Q: The target is the bacterial small ribosomal subunit protein bS16: MAVKIRLKRMGSKRNPFYRIVVADSRSPRDGRSIEQIGTYNPVVNPVEVKIDEEKALDWMSKGAKPSDTVRNLFSNEGIMKKFHEQKNSK

The starting nanobody, numbered sequentially along its chain, is: DVQLVESGGGLVQPGGSLRLSCAASGRPVSSLVMGWFRQAPGKAREFVVAIDILGVTKDAVSLEGRFTISRDNAKNTVYLQINSLRPEDTAVYYCASMLPRNGVSFDSENDYDYWGQGTLVTVSS

Structure prediction before any mutation:
């Protein structure tokens, strides 16, 4: 079973916001998720990016793969750097 | 390391339309917030329109929806469609980009990390 970390669109057409979710890769894009680990709200000023870093690192350590968009958000918040440091730590 | 090159500027008549292009290299445009700014002679640079990594757009309210941004990921290019051109639209138009992060504002030029050299649009009076 492959687990992905991806964005799930919420809100209305004119006022979208996004949840960052862990989901089974076989699930439809709008289907049930396993867990929410963050939000991305591009319509507020300033832009809101909130990520539960502990949960993100834990899921990736278990093999969850972030989508390209999620990986970019994680990188911009320093999470991908921490993930690589934890993998290399002894 | 993002490089941006604008093109498509020129002389147009009032009421006309023009499409500007911004070719990006270094990163996919789908991973960037892409924005358009403009600067008229003797004026401060002002925000026109932006598009985020998920296709959510924001435009300057004062421009009355005449400016539309779009994105072509295969060509790594964004476009600015300018309709119902007016003489006050005469300006140098700049493409800019940034990585989305908590606390940035799409309409704040100081949050954009990479800038093109600009392309001049002149609307005859």
């Amino acid at each position: 079973m492959a687990v992905k970390i991806r964005l799930k669109r919420m809100g209305s057409k004119r006022n979208p916001f996004y949840r960052i979710v862990v989901a089974d890769s076989r699930s439809p894009r709008d289907g049930r998720s396993i867990e929410q680990i963050g939000t991305y709200n591009p319509v507020v000023n300033p832009v809101e990016v909130k990520i539960d870093e502990e949960k993100a690192l834990d899921w990736m350590s278990k093999g969850a793969k972030p989508s390209d968009t999620v990986r970019n958000l994680f990188s911009n918040e320093g999470i991908m750097k921490k993930f690589h440091e934890q993998k290399n730590s002894k | 390391d993002v490089q941006l090159v604008e093109s498509g500027g020129g002389l147009v008549q009032p009421g006309g339309s023009l499409r500007l292009s911004c070719a990006a290299s270094g990163r996919p445009v789908s991973s960037l917030v892409m924005g358009w700014f403009r600067q008229a002679p003797g004026k401060a640079r002002e925000f026109v329109v932006a598009i985020d990594i998920l296709g959510v757009t924001k435009d300057a309210v004062s421009l009355e929806g005449r400016f539309t941004i779009s994105r072509d990921n295969a060509k790594n290019t964004v476009y600015l469609q300018i309709n119902s051109l007016r003489p006050e639209d005469t300006a140098v138009y700049y493409c800019a980009s940034m990585l989305p992060r908590n606390g940035v504002s799409f309409d704040s030029e100081n949050d954009y990390d990479y800038w093109g050299q600009g392309t001049l649009v002149t609307v005859s009076s």

A: Every structure and binding outcome here comes from computation, not measurement.

Q: Would changing the binder's serine 31 to glycine strengthen its predicted grip?

A: No, it stays roughly where it was. Either residue in this CDR1 position only grazes the target's Asn72, so the starting design remains the incumbent.

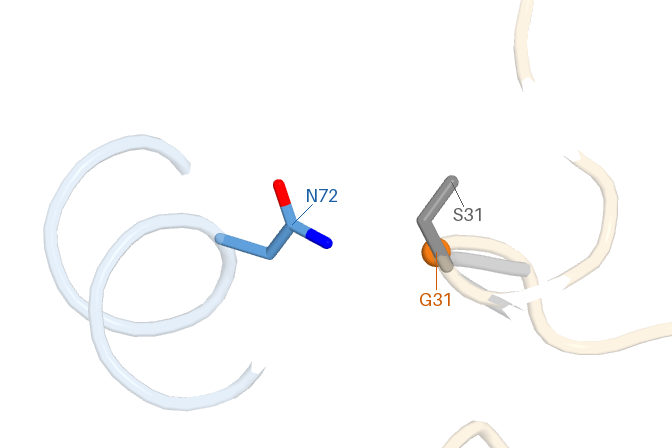
Serine 31 to glycine beside Asn72, with the old side chain gray, the new residue orange and the target blue. Each close-up shows one of several predicted models, with close polar atoms joined by dashes; the text counts only contacts that most of the models share.

Q: True or false: the leucine 54 to glutamate variant is predicted to outperform the incumbent.

A: False, it would underperform, and no reliable pose emerges. In CDR2, Leu54 rests against the target's Leu7, Tyr18, Tyr40 and Thr69. Burying a charge in that largely hydrophobic patch is probably costly.

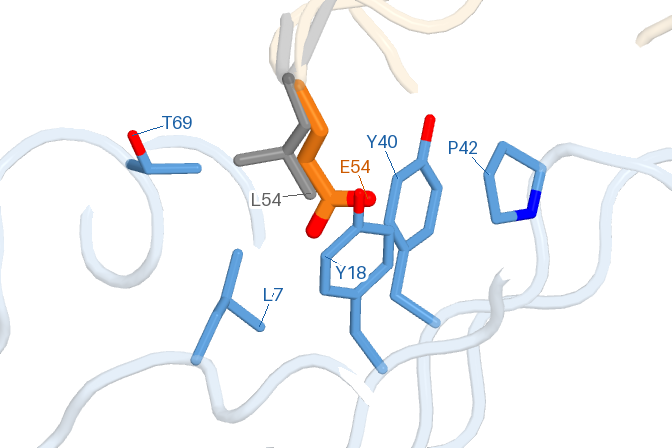
Leucine 54 to glutamate, overlaid on the earlier pose near Leu7, Tyr18 and Tyr40.

Q: Taken together, are leucine 54 to glutamine, glycine 103 to valine and serine 105 to asparagine enhancing, neutral or detrimental?

A: Detrimental, by prediction, with the pose again uncertain. The edits disturb Leu54's packing and two CDR3 residues: Gly103, which pairs backbones with the target's Val47, and Ser105, which hydrogen-bonds to its Asn45. No single edit can be blamed.

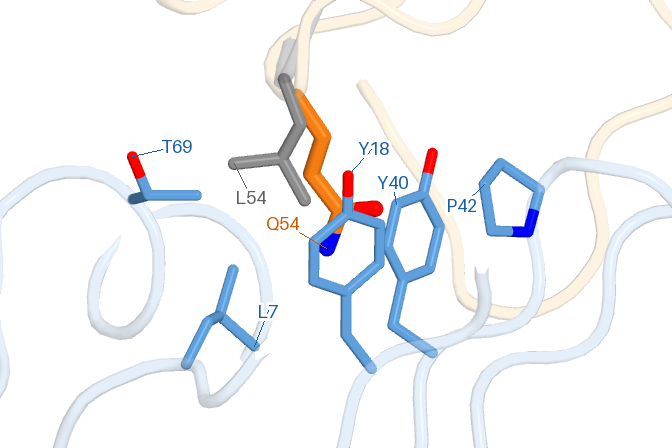
Leucine 54 to glutamine, overlaid on the earlier pose near Leu7, Tyr18 and Tyr40.

Q: Does leucine 54 to valine reduce predicted affinity?

A: No, it seems to rise sharply, making this the incumbent. Valine keeps the target's Tyr18 and Tyr40 but gives up Leu7 and Thr69, while the binder's Ser31 gains a backbone hydrogen bond to Asn72. A shorter hydrophobic side chain may let the binder settle better.

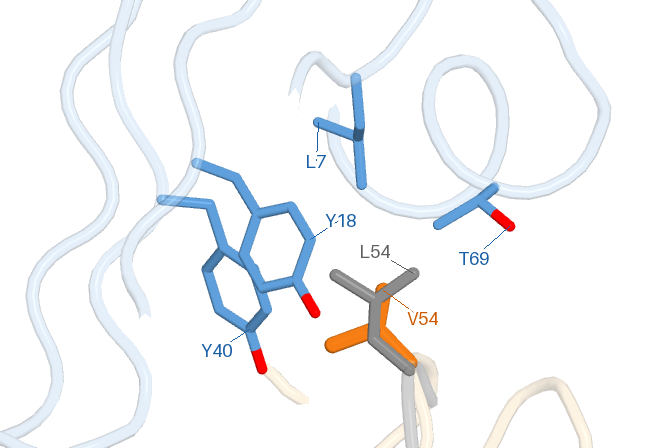
Leucine 54 to valine, with Leu7, Tyr18, Tyr40 and Thr69.

Q: Is the glycine 103 to tryptophan variant a gain, a loss or neutral?

A: A large predicted loss, without a trustworthy pose. Glycine's backbone bonds to that of the target's Val47, and so close an approach probably needs its small size or flexibility.

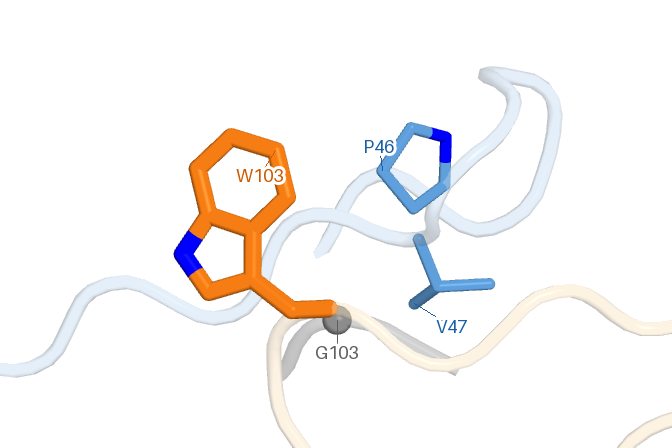
Glycine 103 to tryptophan beside Pro46 and Val47.

Q: Would asparagine 102 to glycine tighten the modelled grip?

A: No, it weakens it. The backbone bond to the target's Glu77 survives, but the packing on Val49 and the hydrogen bond to its backbone vanish with the side chain. The binder's Ile53 also loses Tyr40.

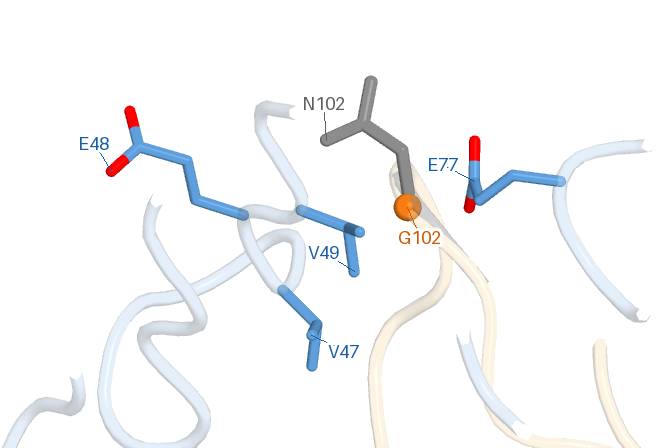
Asparagine 102 to glycine near Val49 and Glu77.

Q: True or false: combining serine 31 to histidine, arginine 101 to lysine and serine 108 to asparagine would beat the incumbent.

A: True, by a wide predicted margin, and all three are carried forward. His31 keeps the backbone bond to the target's Asn72, packs against Asn72 and Asp68, and hydrogen-bonds to Asp68. In CDR3, position 101 still only brushes the target and 108 has no lasting contact. Histidine is the likeliest contributor, though it is not isolated. The binder's Pro100 loses its bond to Asn76, and Phe106 its contact with Pro42.

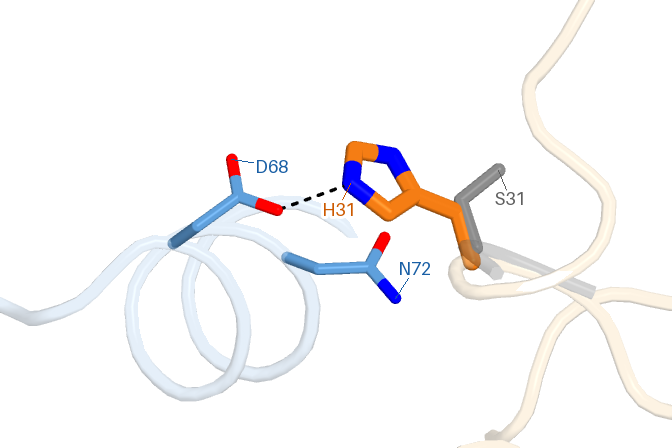
Serine 31 to histidine, with Asp68 and Asn72.

Q: How would you classify aspartate 52 to valine, isoleucine 53 to valine and phenylalanine 106 to tyrosine together?

A: Strongly detrimental to computed affinity. Position 52 trades its hydrogen bond to the target's Tyr40 for packing on Pro42. Ile53 lay against Tyr40, Thr69 and Leu73, whereas valine hardly reaches the surface. Position 106 shifts from Val47 to Val43 and Asn45, and the binder's Ser105 loses its bond. The new contacts apparently cannot replace the old.

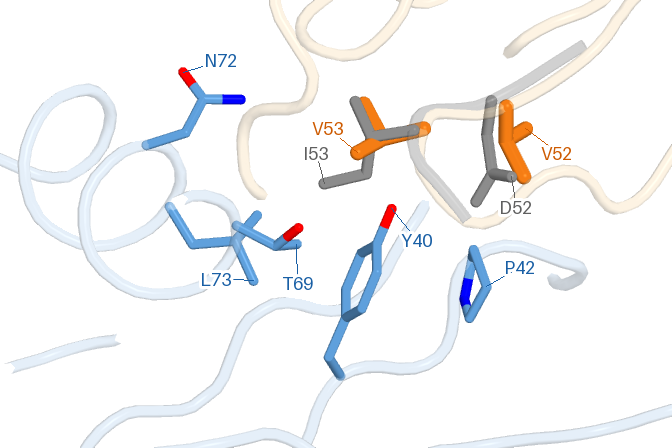
Isoleucine 53 to valine and aspartate 52 to valine near Tyr40, Pro42 and Thr69.

Q: Does valine 54 to isoleucine lower affinity?

A: Yes, predicted affinity falls. Both pack on the target's Tyr18 and Tyr40, so contacts do not explain it. Since leucine also trails valine, room may be limited.

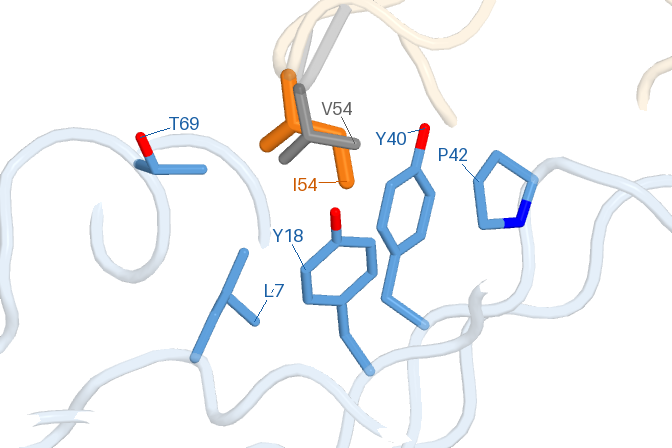
Valine 54 to isoleucine beside Tyr18 and Tyr40.

Q: Gain, loss or neutral for isoleucine 53 to tyrosine?

A: Neutral in the prediction, so isoleucine stays. Tyrosine keeps the target's Tyr40, Thr69 and Leu73, adds Asn72 and bonds to Thr69's backbone, while the binder's Pro100 regains its bond to Asn76. Packing lost at the binder's His31, Val54 and Pro100 may cancel those gains.

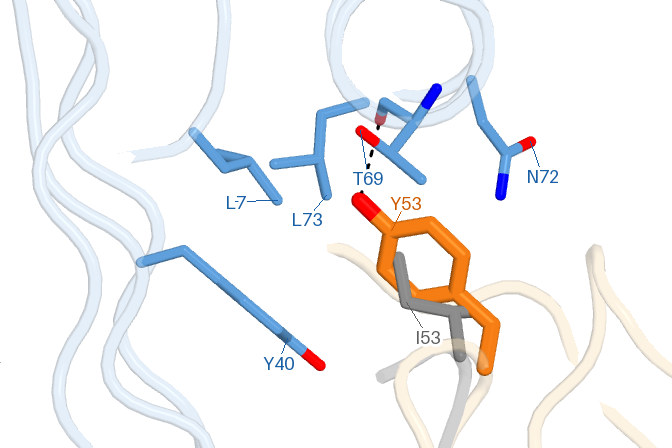
Isoleucine 53 to tyrosine among Tyr40, Thr69, Asn72 and Leu73.

Q: Would isoleucine 53 to histidine, lysine 58 to arginine and asparagine 102 to glutamine strengthen binding?

A: No, the modelled grip weakens greatly. Gln102 preserves asparagine's contacts, and Arg58 in CDR2 gains a bond to the target's Val43 backbone. His53, however, keeps only Tyr40, and the binder's Pro100 also leaves Leu73. Lost hydrophobic packing is a plausible cause, though the edits are not separated.

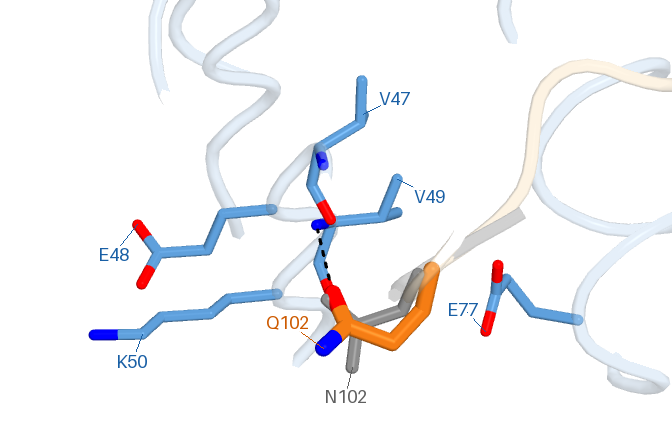
Asparagine 102 to glutamine near Val49 and Glu77.

Q: True or false: proline 100 to isoleucine would outperform the incumbent.

A: True, it is predicted to bind better and becomes the incumbent. Proline touched the target's Leu73; isoleucine instead packs on Tyr40 and Val47 and makes a backbone bond to Asn76. The binder's Phe106 regains Pro42. A branched hydrophobic side chain seems to suit this surface.

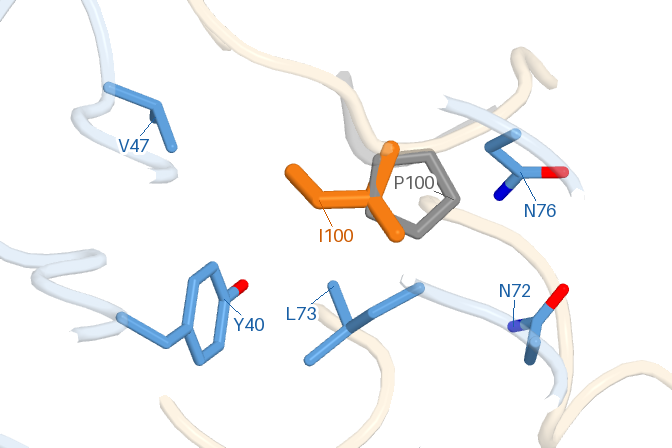
Proline 100 to isoleucine among Tyr40, Val47, Leu73 and Asn76.

Q: Is aspartate 107 to glycine enhancing, neutral or detrimental?

A: Neutral for predicted affinity, and it is not kept. This CDR3 aspartate only skims the target's Asn45. Glycine makes no lasting contact, and the binder's Phe106 slips off Pro42 at little apparent cost.

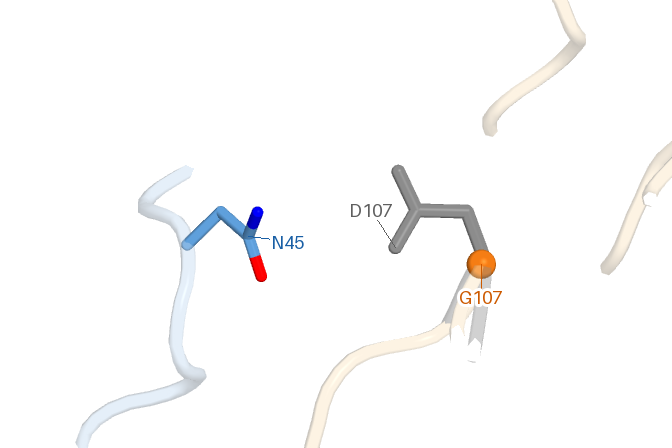
Aspartate 107 to glycine near Asn45.

Q: Do valine 56 to aspartate, isoleucine 100 to serine and serine 105 to histidine reduce affinity?

A: Yes, steeply in the prediction, and the pose is unresolved. Val56 in CDR2 covered the target's Pro16 and Pro42, Ile100 its Tyr40 and Val47, and Ser105 bonded to Asn45. Making two hydrophobic contacts polar probably hurts, but each edit's share is unknown.

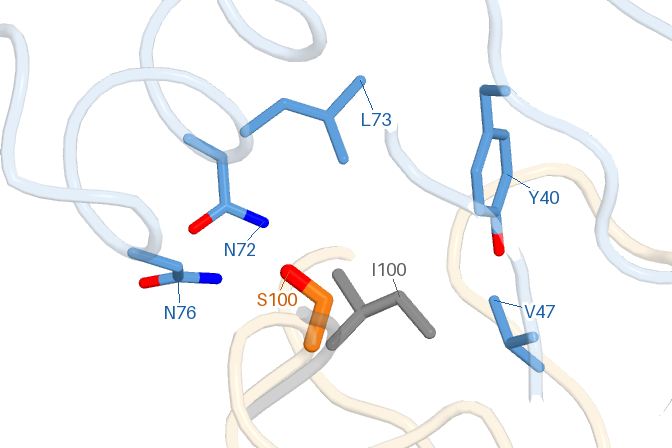
Isoleucine 100 to serine, overlaid on the earlier pose near Tyr40, Val47 and Asn76.

Q: What label fits valine 56 to proline: gain, loss or neutral?

A: A predicted loss. Valine's packing on the target's Pro16 and Pro42 disappears with nothing steady in its place. Proline is also nonpolar, but its ring may lack the reach or bend the loop.

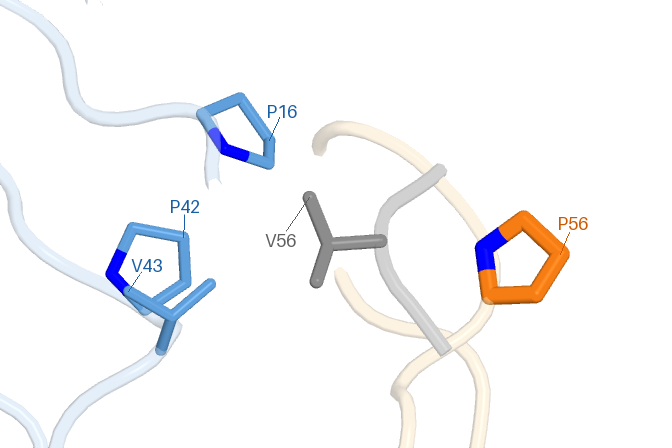
Valine 56 to proline near Pro16, Pro42 and Val43.

Q: Would serine 105 to asparagine improve the grip?

A: No, computed binding barely moves, and serine stays. A hydrogen bond to the target's Asn45 gives way to packing on Asn45 and Pro46, apparently an even trade.

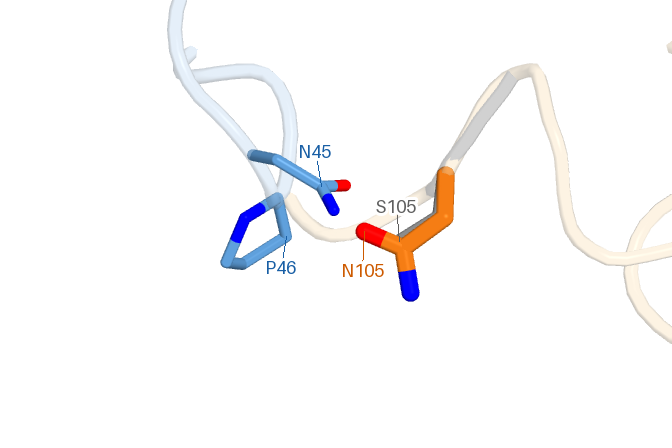
Serine 105 to asparagine beside Asn45 and Pro46.

Q: True or false: histidine 31 to serine, isoleucine 100 to leucine and asparagine 102 to serine would together beat the incumbent.

A: False, the variant is expected to underperform. Ser31 loses the hydrogen bonds to the target's Asp68 and Asn72. Leu100 exchanges Val47 for Leu73, while Ser102 keeps asparagine's contacts. Packing also drops away at the binder's Ile53, Val104 and Phe106, so several causes are possible.

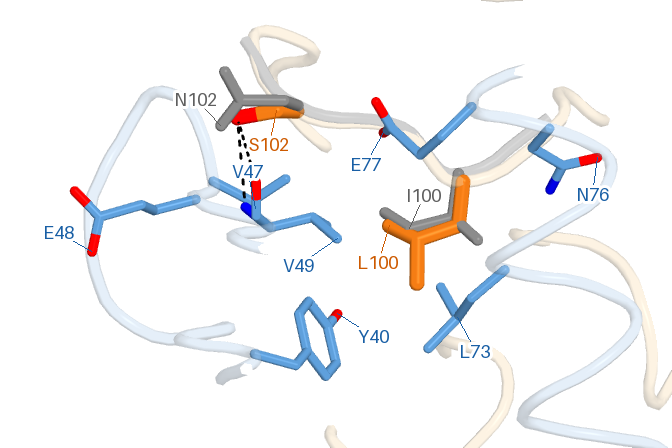
Isoleucine 100 to leucine and asparagine 102 to serine near Tyr40, Val47, Val49 and Leu73.

Q: Which design is best overall?

A: The one carrying His31, Val54, Ile100, Lys101 and Asn108. It has a confidently modelled interface and is predicted to bind far better than the start: DVQLVESGGGLVQPGGSLRLSCAASGRPVSHLVMGWFRQAPGKAREFVVAIDIVGVTKDAVSLEGRFTISRDNAKNTVYLQINSLRPEDTAVYYCASMLIKNGVSFDNENDYDYWGQGTLVTVSS

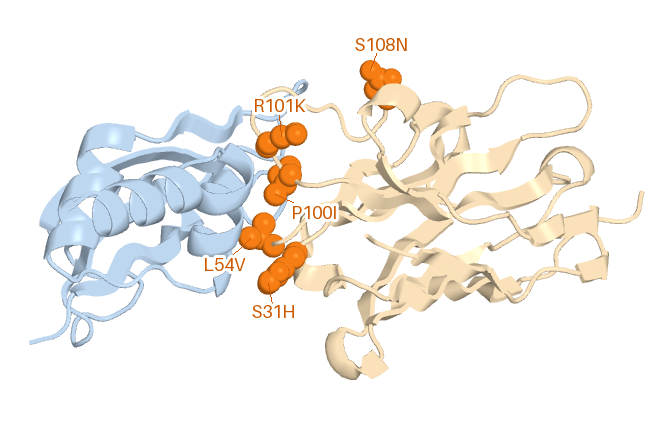
The final complex, with the target pale blue, the binder pale orange and the changed side chains as orange spheres.

Q: What does this target want from a binder?

A: The predictions favor well-fitted hydrophobic side chains around the target's Tyr18, Tyr40, Pro42 and Val47. On the binder, that means compact valine at 54, valine at 56, isoleucine at 100, and isoleucine or tyrosine at 53, supported by Val104 and Phe106.

Hydrogen bonds complete the favored interface: the binder's His31 to the target's Asp68 and Asn72, Asp52 to Tyr40, and Asn102 to Val49 and Glu77, with Gly103 and Val104 pairing against Val47's backbone. Binder positions 105 and 107 tolerate the single edits tried.

The predictions discourage charge or extra bulk at 54, proline at 56, a large side chain at 103 and removing the side chain at 102.